Biochemist: The target is a Fis family transcriptional regulator from Lachnospiraceae, possibly just one domain of it, and the binder is a 78-residue minibinder.

Target sequence: MKGNIKVVVSTKKLRYELNLRRNITIIQGDSATGKTTLIQIINDYLSGRTGPGTDVICKKKCAVLSGDLESVLIRLERLSDTIVFADEQEHFLYSKRFAAAVLKSDCYFVFITRDDLHTLPYSVNEIYCLKNSGYYQNTRQVYNSLHQIYPESSTKKHFKKF

Starting binder: SREEEERLIAEARAFLRRRGLEFEDLEEAREAARAIAVAKRLYPNDPEAQELAAWIYQRNRDYFEDPEDFRRFLREFL

Computed backbone of the complex, before any changes:
Amino acid sequence: MKGNIKVVVSTKKLRYELNLRRNITIIQGDSATGKTTLIQIINDYLSGRTGPGTDVICKKKCAVLSGDLESVLIRLERLSDTIVFADEQEHFLYSKRFAAAVLKSDCYFVFITRDDLHTLPYSVNEIYCLKNSGYYQNTRQVYNSLHQIYPESSTKKHFKKF
Amino acid sequence: SREEEERLIAEARAFLRRRGLEFEDLEEAREAARAIAVAKRLYPNDPEAQELAAWIYQRNRDYFEDPEDFRRFLREFL
Repeated sequence: MKGNIKVVVSTKKLRYELNLRRNITIIQGDSATGKTTLIQIINDYLSGRTGPGTDVICKKKCAVLSGDLESVLIRLERLSDTIVFADEQEHFLYSKRFAAAVLKSDCYFVFITRDDLHTLPYSVNEIYCLKNSGYYQNTRQVYNSLHQIYPESSTKKHFKKF
Repeated sequence: SREEEERLIAEARAFLRRRGLEFEDLEEAREAARAIAVAKRLYPNDPEAQELAAWIYQRNRDYFEDPEDFRRFLREFL
């Protein structure tokens, strides 16, 4: 089962276009500020804390998971067909109980982390970094998109076992 | 065998359709059939475990290369 799901996060100065191919997507890389900014914009937008120049556009609902493990598990149980974001500041990312909930869910997960989430079965081909590539069209928005850290042409072995 | 693979594919398709999902192509269906075969060896009398195994495998098929790897994963998870 495969869906190309596009998530657009747009502000006056920034545009992120995320194309998600699988249920688990990992965003890594050298620059933490771009990744932290992305999740914070989404969280602020979903909480009603952004101005009229900020949008999050997706065919599916979006959510940001944060907090203690027990509350996160309860919330995830009630989510369906949703794009779920979380970053490395959240301790629940490393829990086997959270991993089990992820595997039973029909949601799509985007995790921002520097560490390997060894409890989860994700492909090395779904590990990305955010890269900017100038301005979006004829706007002044800096364009950001996902780039595979391990391109499929160079990683014919796309399994976790190393 | 071809007949057994076709039966397992039909079983996997039925599980996924109850969740509103469908295979993209024949190779995905064959992979799901292999996952169900593994699950039936481990949990021959537990259809719910077999269904969950098909779900996990289909959603994460790029992670598992080897039937033994998937079997080991299922034992730790289930």

Where is the site?

Structural biologist: It is mostly loops, around target residues R22 and N23, S105 to C107, and H118 to S123, with L103 and K104 on a helix and both chain ends nearby. All structures and binding effects here are calculated, and only experiments could confirm them.

Biochemist: Each mutant builds on the current lead, initially the starting binder. What about F64V, at a loop residue that grazes target P121?

Structural biologist: Predicted binding is weaker, so the lead stands. The mutant cannot be placed reliably on the target. With so little contact to lose, the ring may matter more for supporting the binder's own loop.

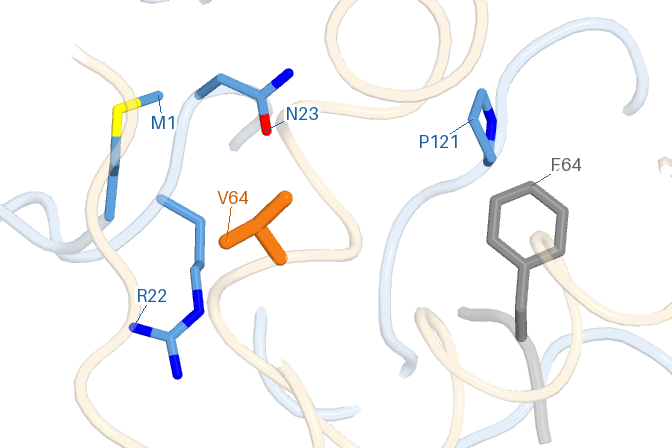
F64V overlaid on the earlier pose near target R22, N23 and P121, with the old side chain gray, the new one orange and target residues blue. Only one of the repeated predictions is pictured each time, with dashes for its possible hydrogen bonds; a bond that most other predictions lack is treated as absent in the text.

Biochemist: F77 in helix 4 rests against target A100 and L103. What does F77R do?

Structural biologist: It is expected to enhance affinity and becomes the current lead. The arginine lies against target T119 and hydrogen-bonds to the backbone of H118 and T119. The pose shifts, and binder P67 now meets target F162. A long hydrogen-bond donor probably suits this loop's exposed carbonyls.

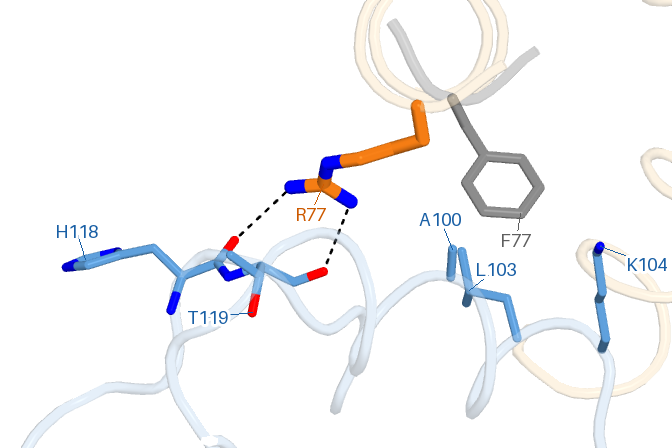
F77R with target A100, L103, H118 and T119.

Biochemist: And P67A, changing that helix 4 proline against target F162?

Structural biologist: Predicted binding is much weaker, and we keep the proline. The complex becomes uncertain. Proline may both offer a ring for the phenylalanine to rest on and stiffen the start of the helix.

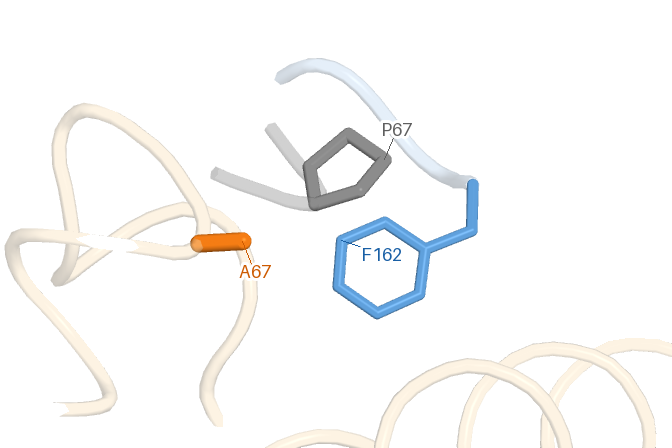
P67A overlaid on the earlier pose beside target F162.

Biochemist: L21E comes with Y43F. Both are loop positions without steady target contact in the current lead.

Structural biologist: The pair is predicted to be very damaging and is dropped. No dependable pose emerges. The contacts don't explain this, and neither substitution can be blamed individually.

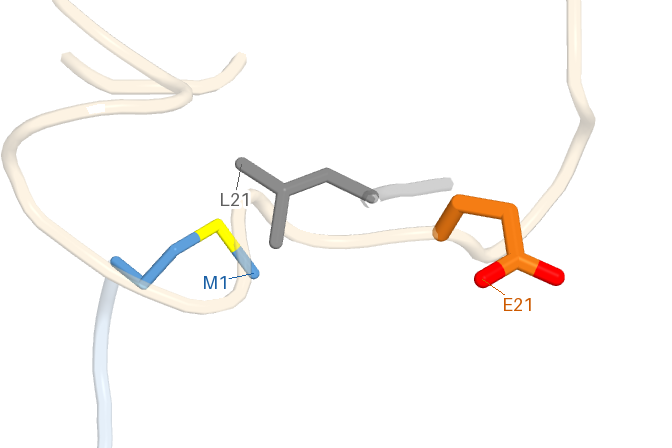
L21E, from the double mutant, overlaid on the earlier pose near target M1.

Biochemist: What about I36L in helix 2, where the isoleucine has no consistent contact with the target?

Structural biologist: Predicted binding is far weaker, so I36 stays. The binder's placement becomes unclear. Moving a side-chain branch could alter internal packing, but the interface offers no explanation.

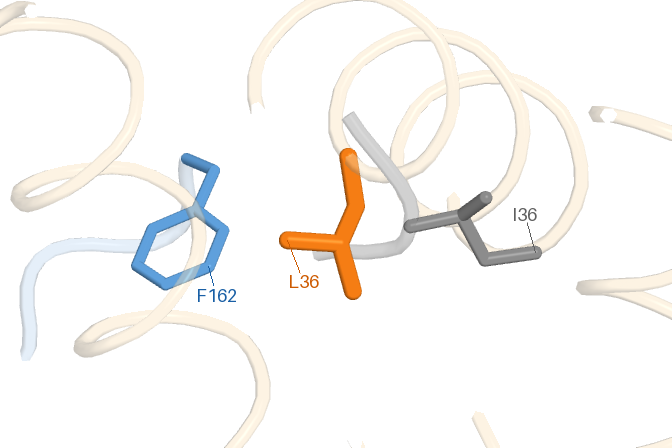
I36L overlaid on the earlier pose, with target F162.

Biochemist: I56 in helix 3 sits against target L103. How does I56M fare?

Structural biologist: It is expected to reduce affinity sharply and is set aside. There is no trustworthy pose. Methionine is also hydrophobic, but longer and more flexible, so compact, branched isoleucine may fit the leucine better.

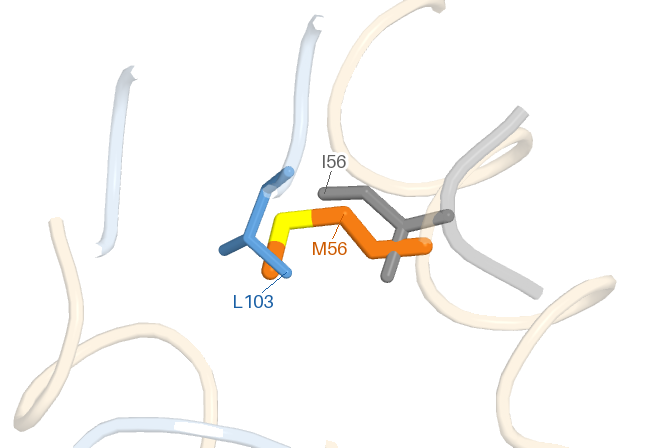
I56M overlaid on the earlier pose against target L103.

Biochemist: Now A49K with D66S. A49 in helix 3 has no regular target contact, and loop residue D66 brushes target K160 and F162.

Structural biologist: Together they are predicted to be advantageous, and both enter the current lead. K49 makes no steady contact either, S66 just skims F162, and binder E24 gains a contact with target K2. Both substitutions make the binder's charge more positive, but the reason for the gain is unclear, and the credit can't be divided.

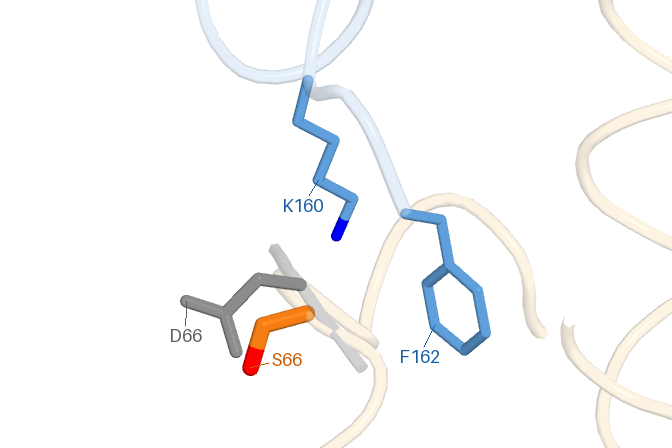
D66S, from the double mutant, near target K160 and F162.

Biochemist: D62 in helix 3 forms a salt bridge with target R22. What happens with D62P?

Structural biologist: Predicted binding is much weaker, and the aspartate remains. The mutant finds no well-defined position. Proline removes the charge that pairs with R22 and may also distort the helix, so either effect could be responsible.

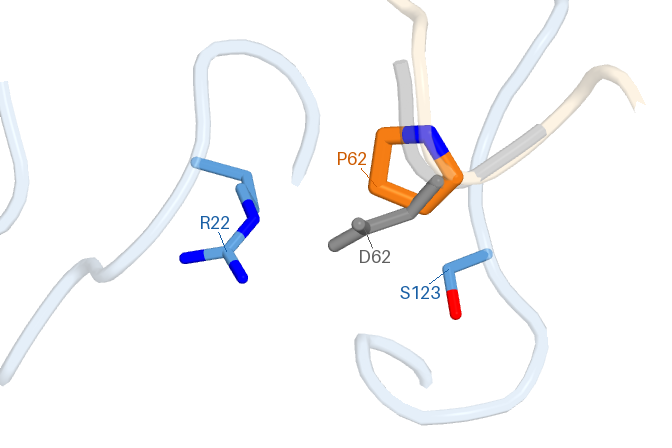
D62P overlaid on the earlier pose near target R22 and S123.

Biochemist: W55, also in helix 3, lies along target K104, S105 and D106 and hydrogen-bonds to the backbone of L103 and S105. What about W55F?

Structural biologist: Predicted binding is stronger, making this the current lead. Phenylalanine covers the same K104 to D106 stretch without the hydrogen bonds. Those bonds appear dispensable, and the smaller ring may settle more easily against this surface.

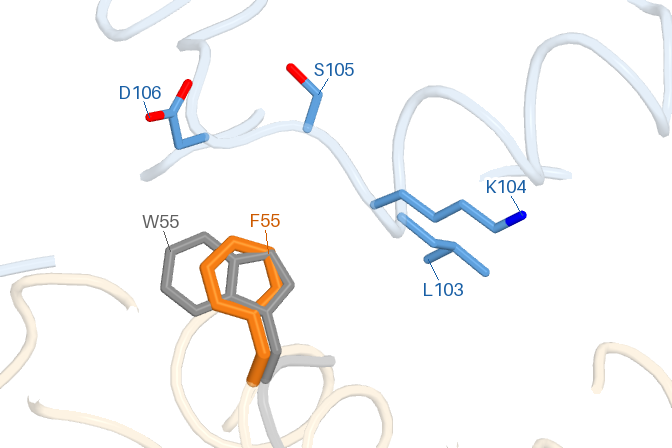
W55F with target L103, K104, S105 and D106.

Biochemist: Take Y63F with F64A. Y63 in helix 3 leans on target P121 and Y122, while F64 now lightly touches target H158 and F159.

Structural biologist: This combination is expected to reduce affinity greatly and is not kept. Its binding mode is unresolved. Losing the ring at 64 is a plausible cause, since F64V was also unfavorable, but the missing tyrosine hydroxyl could contribute.

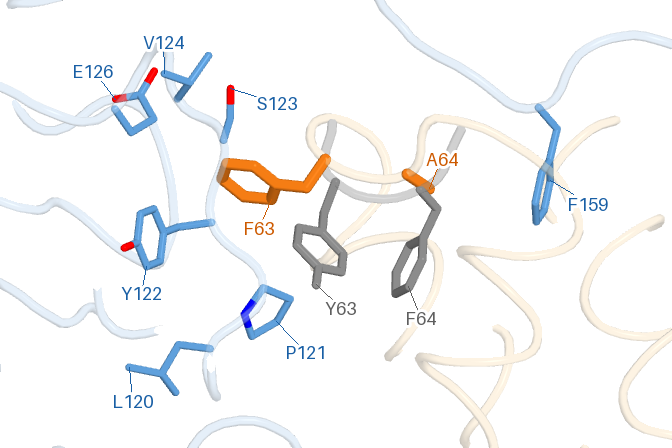
Y63F and F64A overlaid on the earlier pose near target P121, Y122 and F159.

Biochemist: R19 in helix 1 only just reaches target K104. What does R19A do?

Structural biologist: It is predicted to be highly damaging, so the lead is unchanged. No clear pose results. Such a marginal contact hardly accounts for that, though the arginine might have a role within the binder.

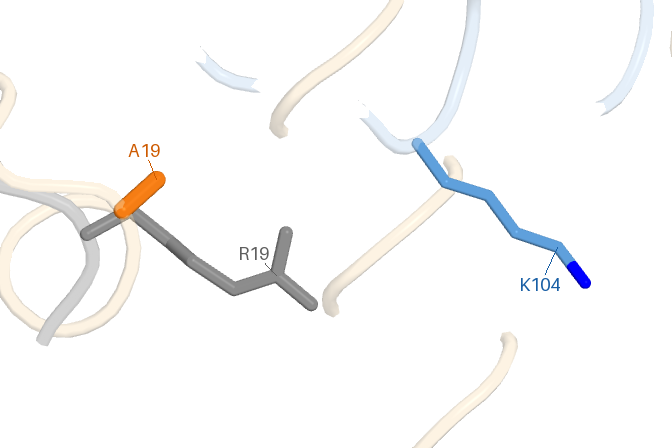
R19A overlaid on the earlier pose near target K104.

Biochemist: R59 in helix 3 lies against target N23 and D106 and hydrogen-bonds to the backbone of D106 and C107. How about R59G?

Structural biologist: Predicted binding is far weaker, and R59 stays. The complex is poorly defined. Glycine gives up the side chain that makes those contacts and may loosen the helix too.

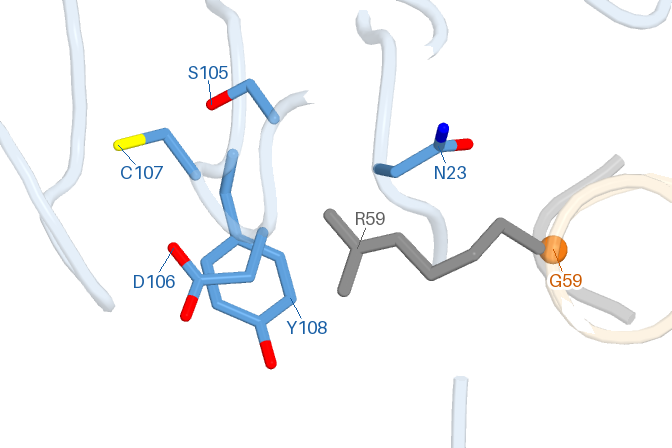
R59G overlaid on the earlier pose near target N23, D106 and C107.

Biochemist: And R59A, replacing the same arginine and its contacts with N23, D106 and C107?

Structural biologist: It too is expected to reduce affinity severely and is discarded. The placement is again unreliable. Alanine favors helices, so glycine's flexibility is unlikely to be the whole story. This spot probably needs arginine's reach and hydrogen-bond donors.

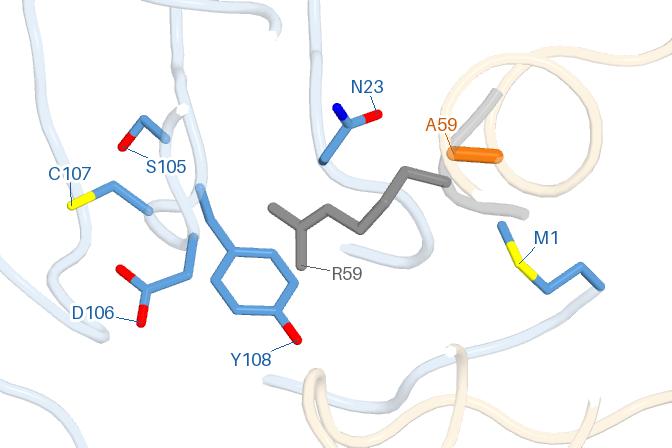
R59A with target N23, D106 and C107.

Biochemist: R77 now rests on target T119 and hydrogen-bonds to its backbone. What about R77K?

Structural biologist: Predicted binding is much weaker, so arginine is retained. Lysine yields no convincing pose. Positive charge alone seems insufficient, and arginine's flat guanidinium group, with its spread of donors, may engage the backbone better.

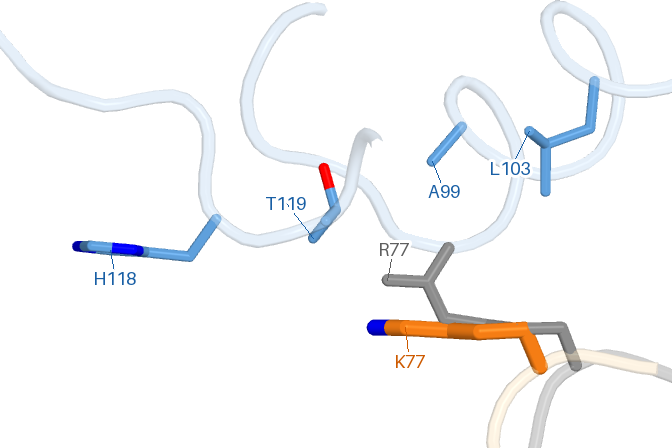
R77K with target L103, H118 and T119.

Biochemist: What of E22L, at a binder loop residue with no lasting target contact?

Structural biologist: The substitution is predicted to be very damaging and goes no further. The binder's position becomes doubtful. A hydrophobic side chain may be unwelcome in that loop, but no lost contact explains the result.

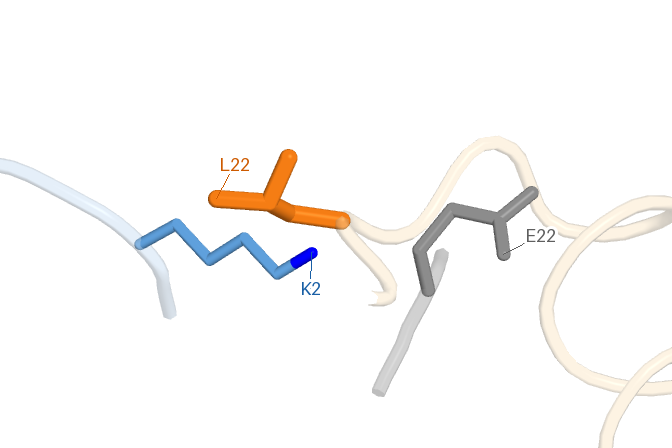
E22L overlaid on the earlier pose near target K2.

Biochemist: S66 in the loop before helix 4 now grazes target F159. How does S66W fare?

Structural biologist: It is expected to reduce affinity markedly, and serine stays. No credible pose appears. Aspartate and serine are both small and polar and can cap a helix, whereas tryptophan caps poorly and might crowd the target's tail.

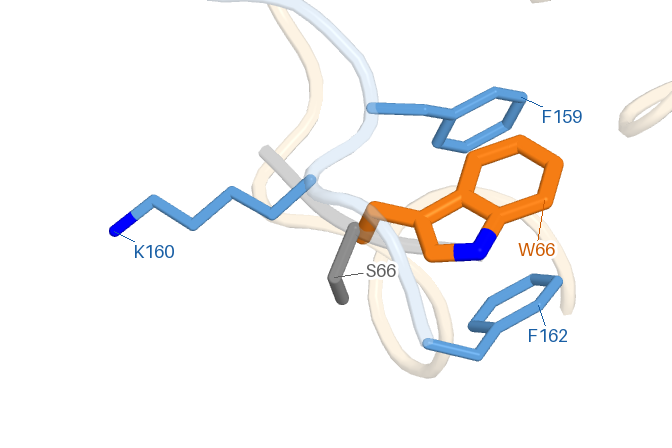
S66W overlaid on the earlier pose near target F159, K160 and F162.

Biochemist: N60 in helix 3 hydrogen-bonds to target N23 and touches target P121. What happens with N60G?

Structural biologist: Predicted binding is far weaker, leaving the lead as it is. The arrangement of the complex is uncertain. Asparagine seems to link two parts of the site, which glycine has no side chain to do.

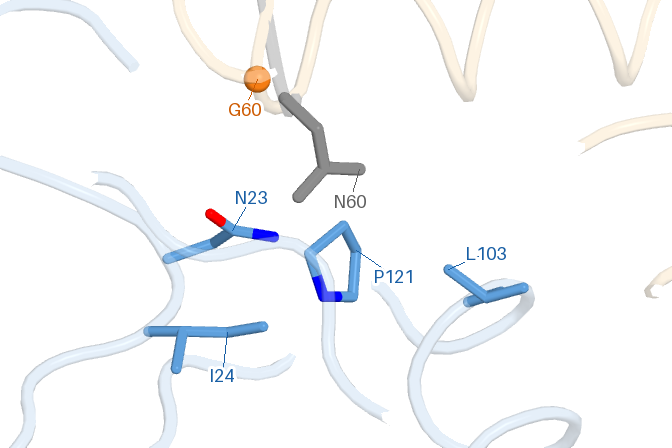
N60G overlaid on the earlier pose near target N23 and P121.

Biochemist: And N60P, at that same contact with N23 and P121?

Structural biologist: It is likewise predicted to be strongly damaging and is dropped. This mutant also lacks a reliable pose. Both replacements lose the amide that bonds to N23, but both also disfavor helices, so the causes can't be separated.

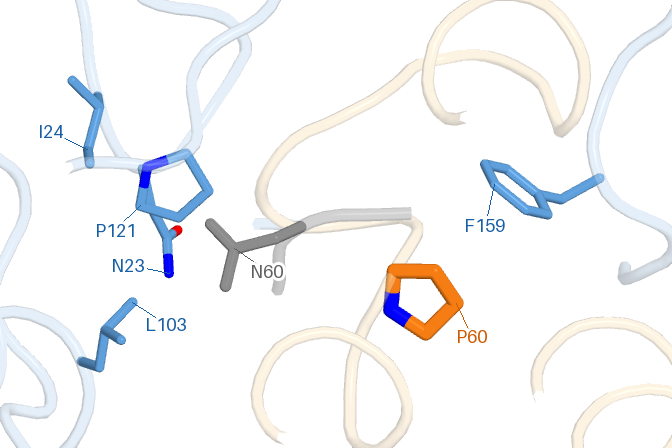
N60P with target N23, L103 and P121.

Biochemist: I36L comes up again, now alongside K49, F55 and S66. I36 still has no steady target contact.

Structural biologist: This time predicted binding is stronger, and the mutant becomes the current lead. Leucine makes no steady contact either, and binder E24 loses its contact with target K2. The interface doesn't explain the reversal. The effect may depend on the intervening substitutions, or reflect how sensitive these predictions are.

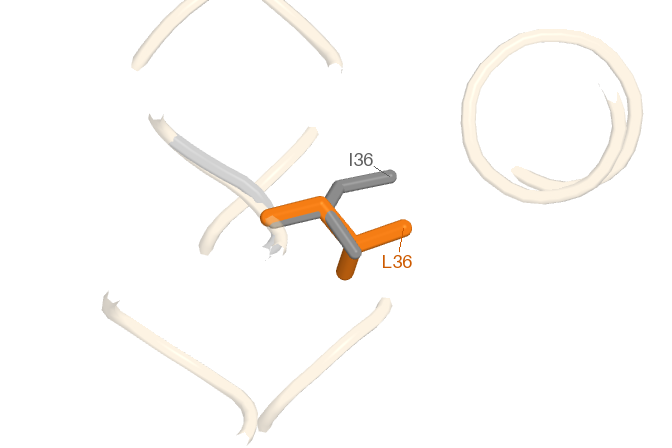
I36L, with no target residue close enough to be drawn.

Biochemist: Which design is best overall?

Structural biologist: That one, carrying I36L, A49K, W55F, D66S and F77R. Its predicted binding is much stronger than the starting binder's, and its interface is modelled with confidence.

Final binder: SREEEERLIAEARAFLRRRGLEFEDLEEAREAARALAVAKRLYPNDPEKQELAAFIYQRNRDYFESPEDFRRFLRERL

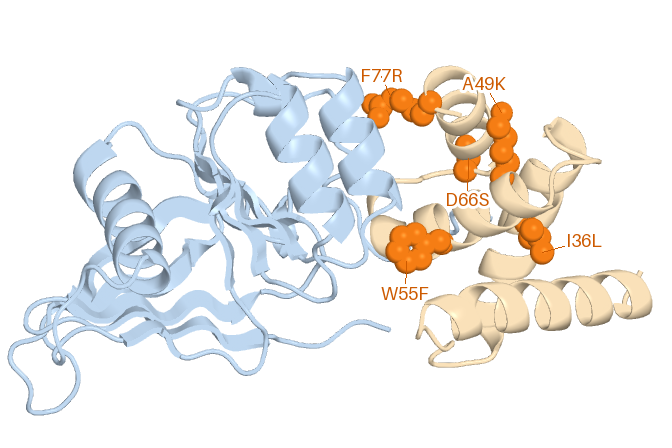
The final complex, with the target pale blue, the binder pale orange and side chains that differ from the start as orange spheres.

Biochemist: So what does this target want from a binder?

Structural biologist: The predictions favor a helix 3 that combines snug hydrophobic contacts with well-placed polar groups. That means phenylalanine at 55 along target K104 to D106, isoleucine at 56 against L103, arginine at 59 reaching the backbone of D106 and C107, asparagine at 60 for N23, and aspartate at 62 for R22. On helix 4, they favor proline at 67 against target F162 and arginine at 77 for the T119 backbone.

Binder Y63 and F73 also cover target P121, L52 meets K104, and R34, Y57 and F70 gather around F162, though none of these is tested alone.

The predictions disfavor shortening R59, putting lysine at 77 or methionine at 56, and placing glycine or proline at the polar contacts of helix 3. They also argue against losing the ring at 64 or adding a bulky one at 66. Even positions with little or no target contact, such as 19, 22 and 36, need care, because their computed effects can be large and, at 36, differ from one lead to another.